Interviewer: Our target is the acyl carrier protein from Holdemania, and its most distinctive residue is a serine at the start of a helix, the kind of serine that carries the phosphopantetheine arm in this protein family.

Target sequence: MIEKILAIITEVTGQPQLTLQTDLVRDLQLNSFDVVNIIIAFENEFGIEIETREIRHIQKIKDIADYLEKLGLHD

Starting binder, a minibinder of 86 residues: SNVLEELGKELKKLSNKDLIEILKEAVSYANEAGEGSPELEEVVREAEEEGFSPNLIEIYIISIVARMKDPEKLYNYLKKIIKKLQ

Backbone model:
Amino acid sequence: MIEKILAIITEVTGQPQLTLQTDLVRDLQLNSFDVVNIIIAFENEFGIEIETREIRHIQKIKDIADYLEKLGLHD
Amino acid sequence: SNVLEELGKELKKLSNKDLIEILKEAVSYANEAGEGSPELEEVVREAEEEGFSPNLIEIYIISIVARMKDPEKLYNYLKKIIKKLQ
């Protein structure tokens, strides 16, 4: 699960050396389009729909892992 | 070429007040098109009341456009409003 999450973000952003503590905006300096691309990539990969309102809780890569675990998708 | 990428560039030029206006227009458009949801109205209310960062408001706007059946139509609508604000 975690390796898959990191691989998706590396593919979308082209940025290596990611950890669960990596902040999407602060550490990777992603623009808003990049963040939406990441969210869409996760929706497509896991066959889910992330509510727009939930996006406010996604700041670090760990937050994506926690959200997927909440949905029961963590392996 | 990519309307979402272009939207992001245009939104970055706006003040927080103008970003909230664009968010409200995007939600209203989605609702009138039958593609909205109750949670989007809550997003608008929270943005006005909680003082969200420009980044978060931009993400919300782009996300709404990306999830429309026809993102280009909403993008073109918002672009006209953005031009008037500038």
């Amino acid at each position: 699960m975690i390796e898959k999450i990191l691989a998706i973000i590396t593919e979308v952003t082209g940025q290596p050396q990611l950890t669960l503590q990596t902040d999407l905006v602060r550490d990777l300096q992603l623009n808003s389009f990049d963040v939406v691309n990441i969210i869409i990539a996760f929706e497509n990969e896991f066959g889910i729909e992330i509510e727009t309102r939930e996006i406010r809780h996604i700041q670090k890569i760990k937050d994506i892992a926690d959200y997927l675990e909440k949905l029961g998708l963590h392996d | 070429s990519n309307v979402l990428e272009e939207l992001g560039k245009e939104l970055k030029k706006l003040s927080n007040k103008d970003l909230i206006e664009i968010l409200k227009e995007a939600v209203s458009y989605a609702n009138e098109a039958g593609e909205g949801s109750p949670e989007l109205e809550e997003v608008v209310r929270e943005a006005e009341e909680e003082g969200f960062s420009p980044n978060l408001i931009e993400i919300y706007i782009i996300s709404i456009v990306a999830r429309m059946k026809d993102p280009e139509k909403l993008y073109n609508y918002l672009k006209k409003i953005i031009k008037k604000l500038q």

That serine is S32. What surrounds it, and how does the binder meet it?

Designer: On the target, F33, V35 and V36 follow S32 and offer greasy surface. E43 and E49 bring negative charge, R53 and R56 positive charge, with T52 and I55 among them. The binder's helix 4 runs past S32: N55 makes a backbone H-bond to it, E58 H-bonds to it, and I59 and I62 rest against it. Helix 1 touches F33 through L4 and E5, and helix 3 faces T52, R53 and R56. All of this is computed, not measured: a model generates the interfaces, and the effects on binding are predicted by scoring them.

Interviewer: The first design combines L4V/E50D/N55E/I62P, across helices 1, 3 and 4. What happens?

Designer: It is strongly disfavored by the calculation, so the start remains the current lead. In the lead, L4 touches F33, E50 pairs with R56, and I62 sits against S32 and V36. The new interface isn't placed reliably, so no replacement contacts can be read. Proline tends to break helices, so I62P may be a large part of the problem, but the four changes can't be separated.

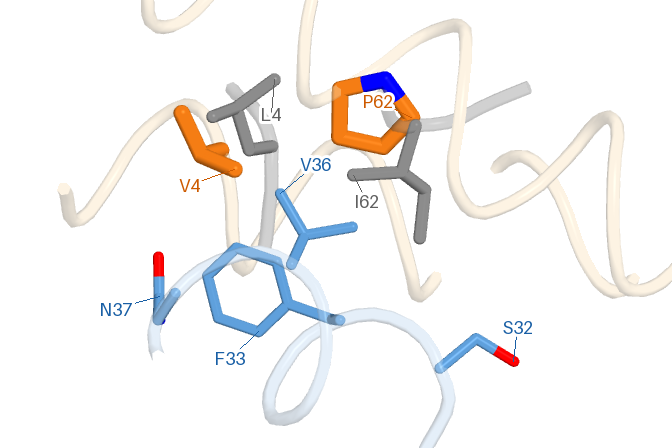
I62P and L4V, with the old side chains gray, the new ones orange, and the target's S32, F33 and V36 blue. Here and below, any dashes link polar atoms that lie close in one sampled model; the text follows the consensus of the predictions, so the two can differ.

Interviewer: Next is E50D/I59M/I62T/R67Y. R67 is on helix 4, beside the target's E43. How does that do?

Designer: It is much less likely to bind, by the model, and the lead stays. R67 had a salt bridge with E43 and H-bonds to T52 and the backbone of I50. Tyrosine has no positive charge to offer E43, which may contribute. Again the interface is too uncertain to compare contacts, and no single change can be blamed.

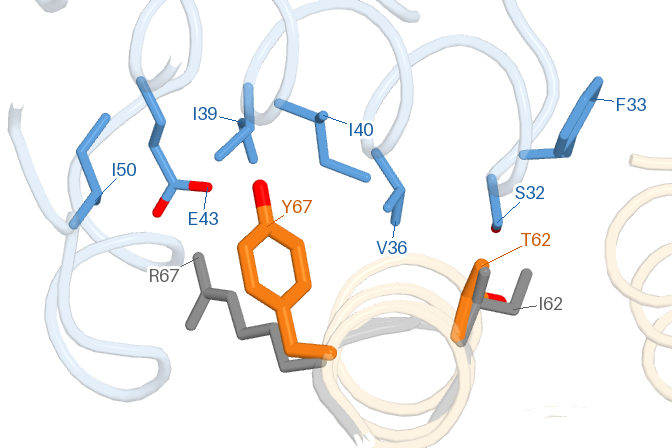
R67Y and I62T laid onto the earlier design's pose, near the target's S32, V36, E43 and I50.

Interviewer: Now a single change, S63L on helix 4. The serine only grazes V36, T52 and I55. What does leucine do?

Designer: It is predicted to improve binding, and it becomes the current lead. L63 settles against V36 and I55, and R67 gains contact and a salt bridge with E49. E42 and V43 lose their contact with R53. The likely reason is that a larger, greasy side chain suits V36 and I55 better than a small polar one.

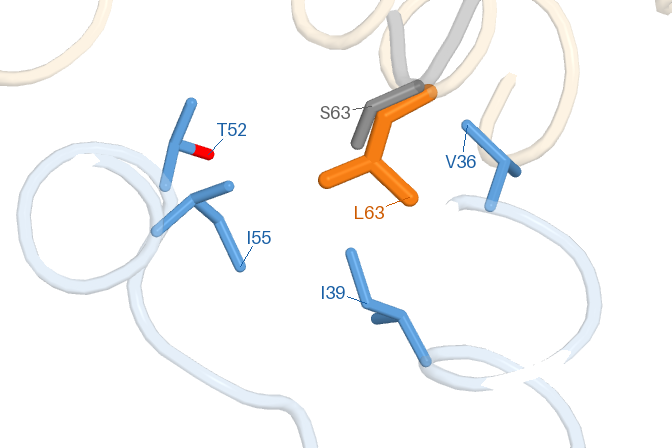
S63L beside the target's V36, T52 and I55.

Interviewer: On that lead, E39D/L56Q/E58K/I59K alters helices 3 and 4. The result?

Designer: Predicted binding is far weaker, so S63L stays in front. Before the changes, E39 meets T52, L56 lies on R56, E58 H-bonds to S32, and I59 covers S32 and V35. The new pose can't be trusted in detail. Placing a charged lysine where I59 faced V35 is a plausible cost, though the other three changes may share it.

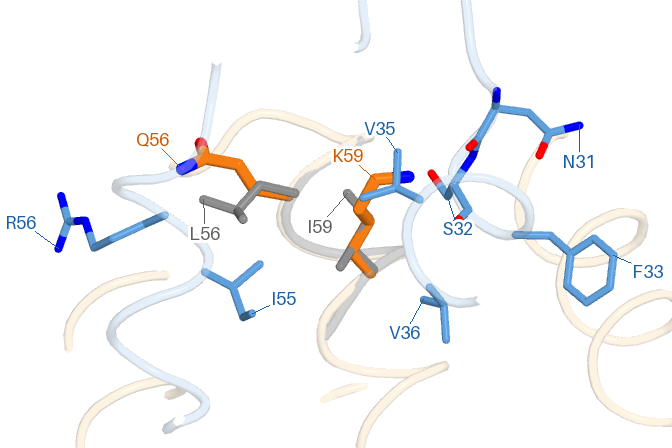
I59K and L56Q laid onto the earlier design's pose, near the target's S32, V35, I55 and R56.

Interviewer: E5R reverses a charge on helix 1, next to F33. Does that matter?

Designer: Hardly: predicted binding is about the same, and the lead is kept. R5 still touches F33, as E5 did, while R67 loses its salt bridge with E49. F33 is uncharged, which may be why the sign of the charge counts for little here.

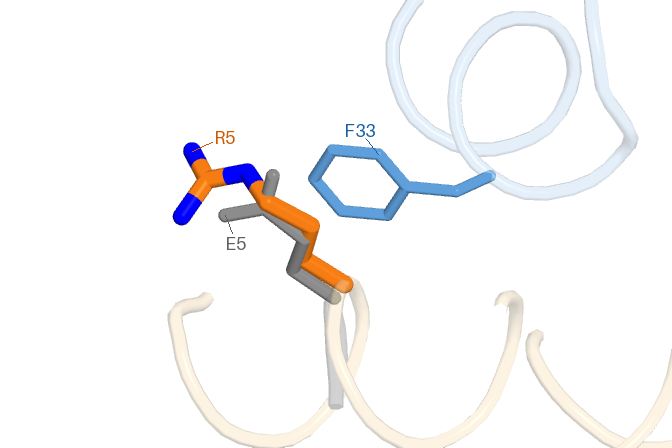
E5R beside the target's F33.

Interviewer: What about E50R/N55H/L56A/A66I, on helices 3 and 4?

Designer: It is computed to be highly unfavorable, and the lead is unchanged. E50 gives up its salt bridge with R56 for a like charge, and L56, which lay on R56, shrinks to alanine. N55 had its backbone H-bond to S32, and A66 only skimmed I40. The new contacts are too uncertain to read. Losing favorable contact around R56 may hurt, but the set can't be untangled.

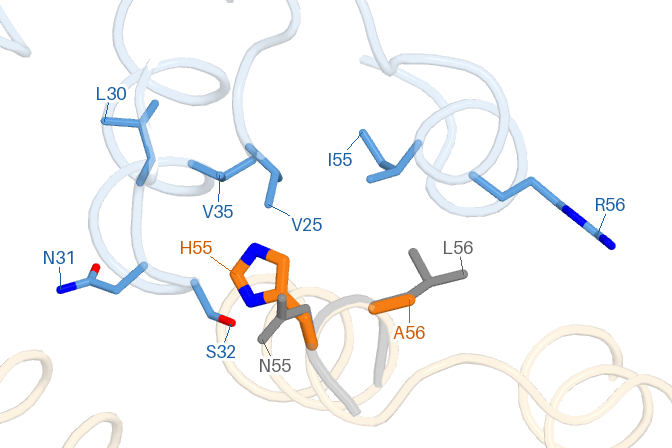
N55H and L56A laid onto the earlier design's pose, near the target's S32, V35, I55 and R56.

Interviewer: L63Y revisits the leucine already in the lead. Is an aromatic ring with a hydroxyl any different?

Designer: Not appreciably, by the model, so L63 stays. Y63 keeps V36 and I55, reaches I39, E43 and T52, and H-bonds to E43 and the backbone of I50. R67 loses its own H-bond to that backbone. The new polar contacts may partly just replace the old one.

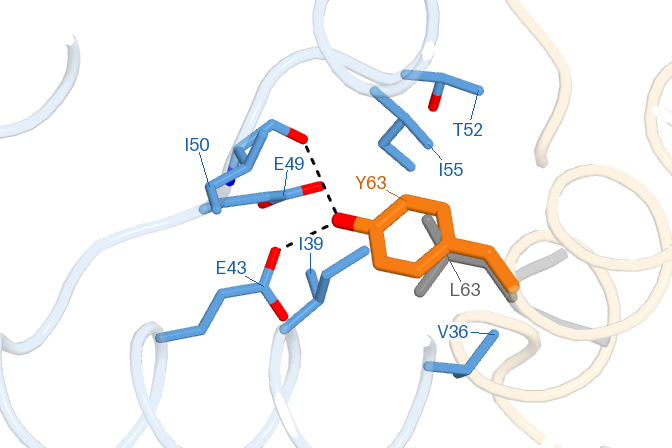
L63Y beside the target's V36, E43, I50 and I55.

Interviewer: The next design is E5R/G8Y/N55F/I59A. It adds bulk at two positions and removes it at another. How does it fare?

Designer: It is favored by the calculation, and all four changes join S63L in the new lead. G8 made no steady contact, whereas Y8 lies against N31 and F33. F55 gives up N55's backbone H-bond to S32 but covers V25, N31, S32 and V35. A59 only brushes S32 and V36, R5 still touches F33, and L56 gains I55. E5R alone made little difference, so the gain more likely comes from the other three, perhaps from the added aromatic surface. Their shares are unknown.

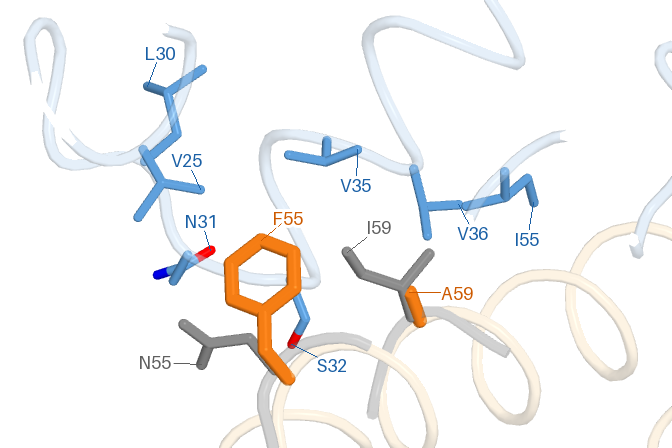
N55F and I59A beside the target's V25, N31, S32 and V35.

Interviewer: V43L adds a little bulk on helix 3, facing T52. Better or worse?

Designer: Neither, to any clear degree, so V43 is kept. V43 sits against T52, while L43 only grazes T52 and R53. Both side chains are greasy, and the extra size finds no firmer contact.

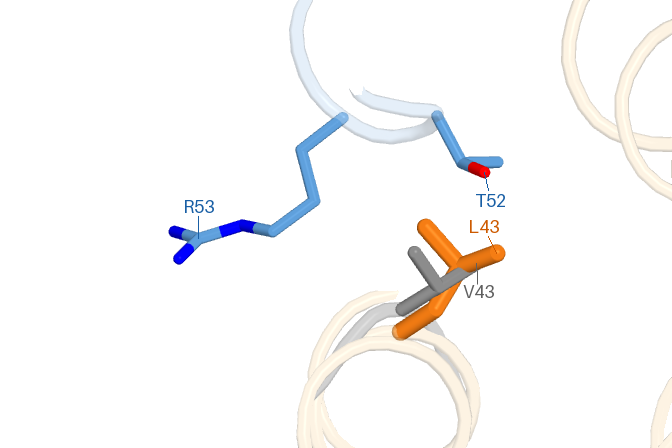
V43L beside the target's T52 and R53.

Interviewer: R5E puts the original glutamate back on helix 1. Does the new lead miss the arginine?

Designer: No, predicted binding is nearly identical, and R5 remains in the lead. Either residue touches F33. As before, the charge at this position seems to matter little.

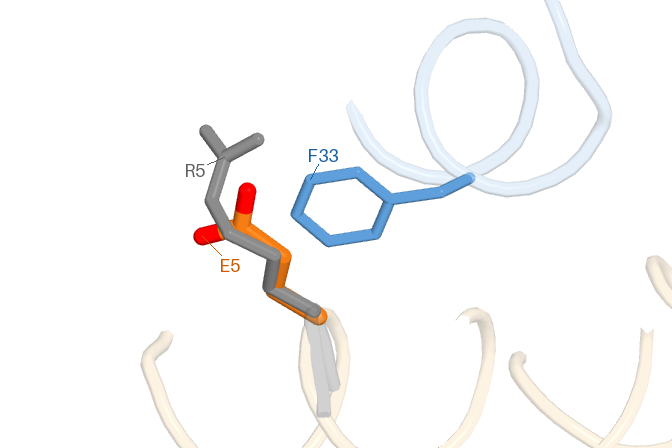
R5E beside the target's F33.

Interviewer: I62W puts a much larger side chain in the middle of helix 4. What then?

Designer: It is predicted to impair binding severely, and I62 stays. The contacts don't explain this well: W62 still meets S32, F33 and V36, just as I62 does. E42 gains a salt bridge with R53 and A66 reaches I40, while V43 loses T52 and L56 loses I55. Tryptophan may simply be too large for the space, but that is a guess from size alone.

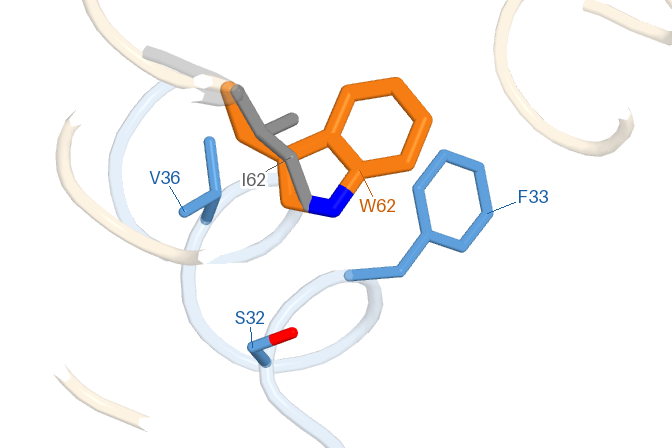
I62W beside the target's S32, F33 and V36.

Interviewer: E50R now comes alone, at the end of helix 3. Does it matter that it faces R56?

Designer: Surprisingly little: predicted binding is about level, and E50 is retained. A salt bridge with R56 becomes two like charges close together. E39 gains an H-bond to T52 and L63 gains contact with T52, which may offset the loss.

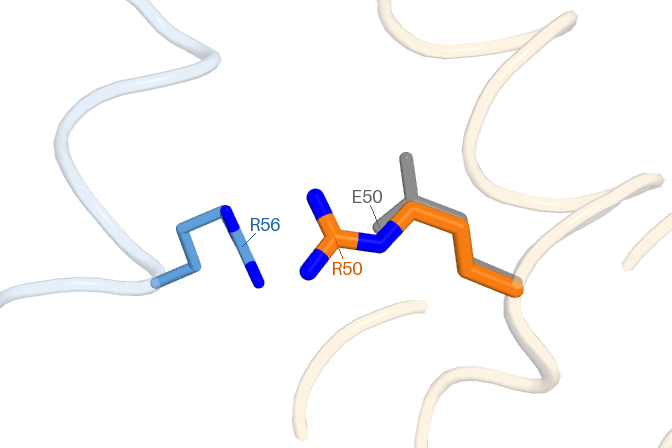
E50R beside the target's R56.

Interviewer: L40I reshapes a greasy side chain on helix 3. Any effect?

Designer: None that stands out in the prediction, so L40 stays. L40 rests on T52, and I40 only skims it. E39 gains an H-bond to T52 but loses contact with R53, and L63 now touches T52. The two side chains are alike in size and greasiness, which fits the small effect.

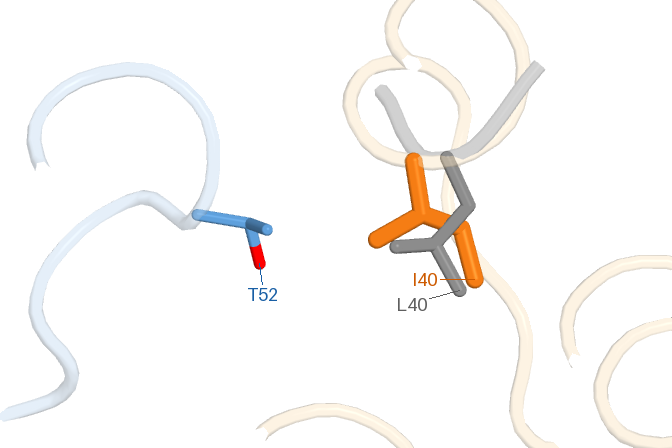
L40I beside the target's T52.

Interviewer: S1Q/Y8E/A59I/A66S changes both ends of the site. How is it rated?

Designer: It is less likely to bind, by the model, and the lead holds. E8 still touches N31 and F33, I59 regains S32 and V35, and Q1 and S66 make only light contact. E42 gains R53 and F55 gains L30, but L56 loses I55, I62 loses F33 and L63 loses V36. Trading an aromatic ring for a charge beside F33 may be part of the cost, though the changes came together.

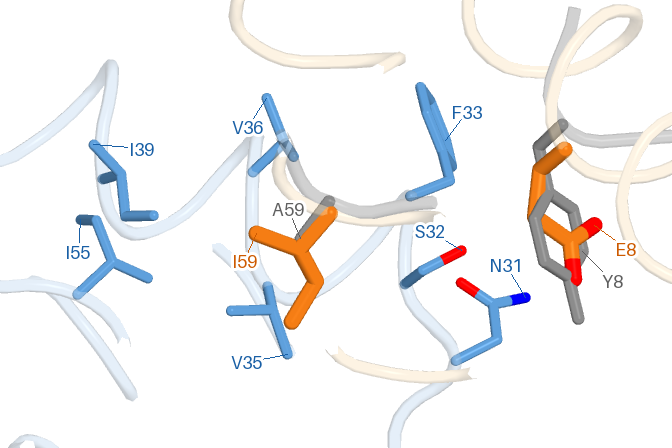
Y8E and A59I beside the target's N31, S32, F33 and V35.

Interviewer: R5M/E46N/F55I/R67K touches all three binding helices. Is that too much at once?

Designer: Apparently not, since the calculation puts it level with the lead, which is kept. M5 still touches F33. N46 loses the salt bridges with R53 and R56, and I55 keeps V25 and S32 but loses N31 and V35. K67 holds its salt bridges with E43 and E49 and its H-bond to the backbone of I50, but not the one to T52. Y8 gains an H-bond to N31, E42 a salt bridge with R53, and E58 contact with S32, while I62 loses F33. Keeping the positive charge at 67 probably helps, though individual effects could be canceling out.

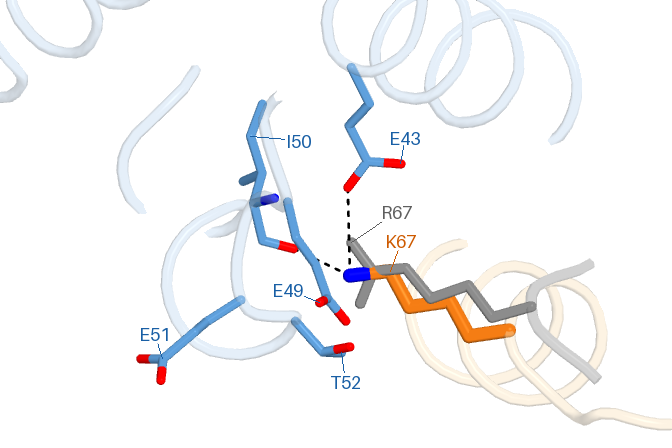
R67K beside the target's E43, E49, I50 and T52.

Interviewer: Y8F removes only a hydroxyl from helix 1. Is it needed?

Designer: Seemingly not, as predicted binding barely moves, and Y8 stays. Both rings lie against N31 and F33, so the aromatic ring probably matters more than the hydroxyl.

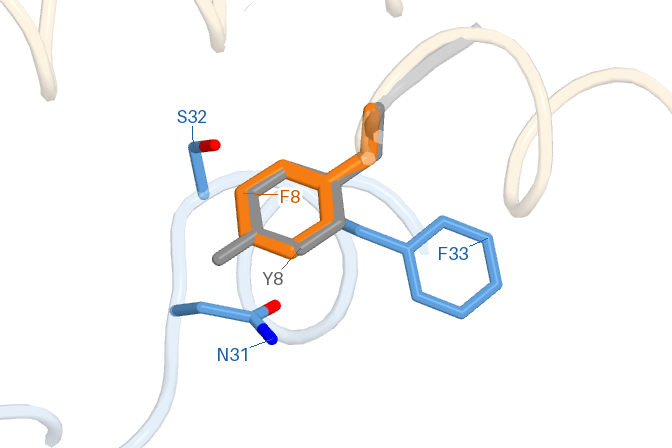
Y8F beside the target's N31, S32 and F33.

Interviewer: And E50P, at the end of helix 3?

Designer: It is computed to be neither clearly favorable nor unfavorable, so E50 is kept. P50 makes no steady contact with the target, and the salt bridge with R56 is gone. E46 loses its salt bridge with R53 and F52 its contact with R56. E39 gains an H-bond to T52, E42 a salt bridge with R53, and L63 contact with T52, which may compensate.

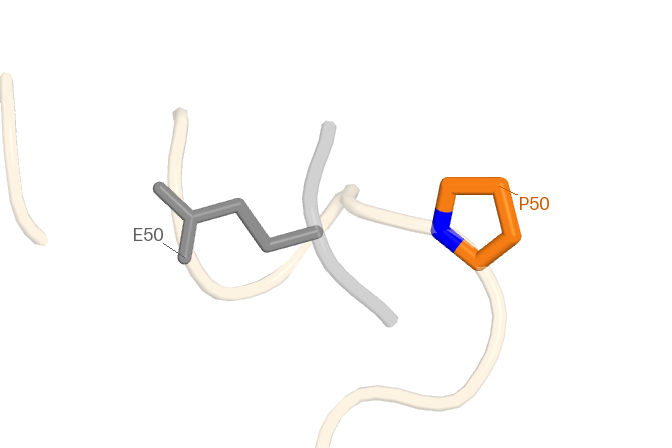
E50P with the old binder laid onto the new pose, and no target residue close enough to be drawn.

Interviewer: Which design is the overall best, then?

Designer: The one carrying E5R/G8Y/N55F/I59A/S63L. Its predicted binding is far stronger than the start's, and its modelled interface is confident. Whether it really binds is unknown.

Best design: SNVLRELYKELKKLSNKDLIEILKEAVSYANEAGEGSPELEEVVREAEEEGFSPFLIEAYIILIVARMKDPEKLYNYLKKIIKKLQ

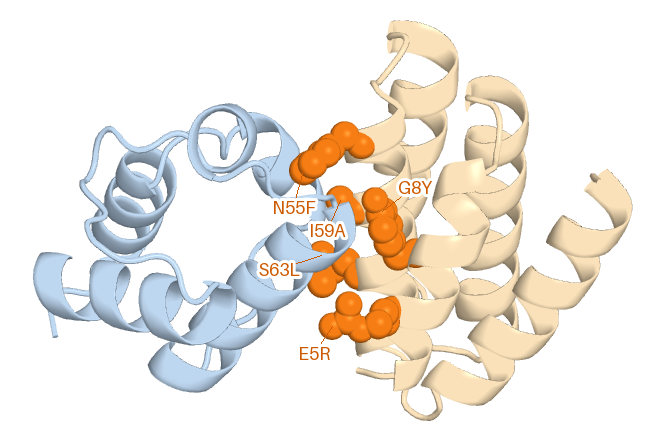
The whole complex, with the target pale blue, the binder pale orange, and the side chains that differ from the start shown as orange spheres.

Interviewer: So what does this target want from a binder?

Designer: The predictions favor a greasy helix 4 along S32, V35, V36 and I55. Position 63 wants a large side chain, leucine or tyrosine, rather than serine. Position 55 accepts phenylalanine and probably isoleucine. Position 62 suits isoleucine, and tryptophan is best avoided there; proline and threonine appeared only in poor combinations. At 59, alanine sits well in the best design, while lysine is suspect but untested alone.

At 67, a positive charge facing E43 and E49 looks valuable, and lysine seems able to stand in for arginine. On helix 1, an aromatic ring at 8 suits N31 and F33, and glutamate there is doubtful. Position 5 is permissive. On helix 3, modest greasy side chains at 40 and 43 are enough beside T52. The salt bridge from 50 to R56 looks dispensable, since arginine and proline alone each cost little. The predictions therefore favor settling the greasy contacts and the charge at 67 first.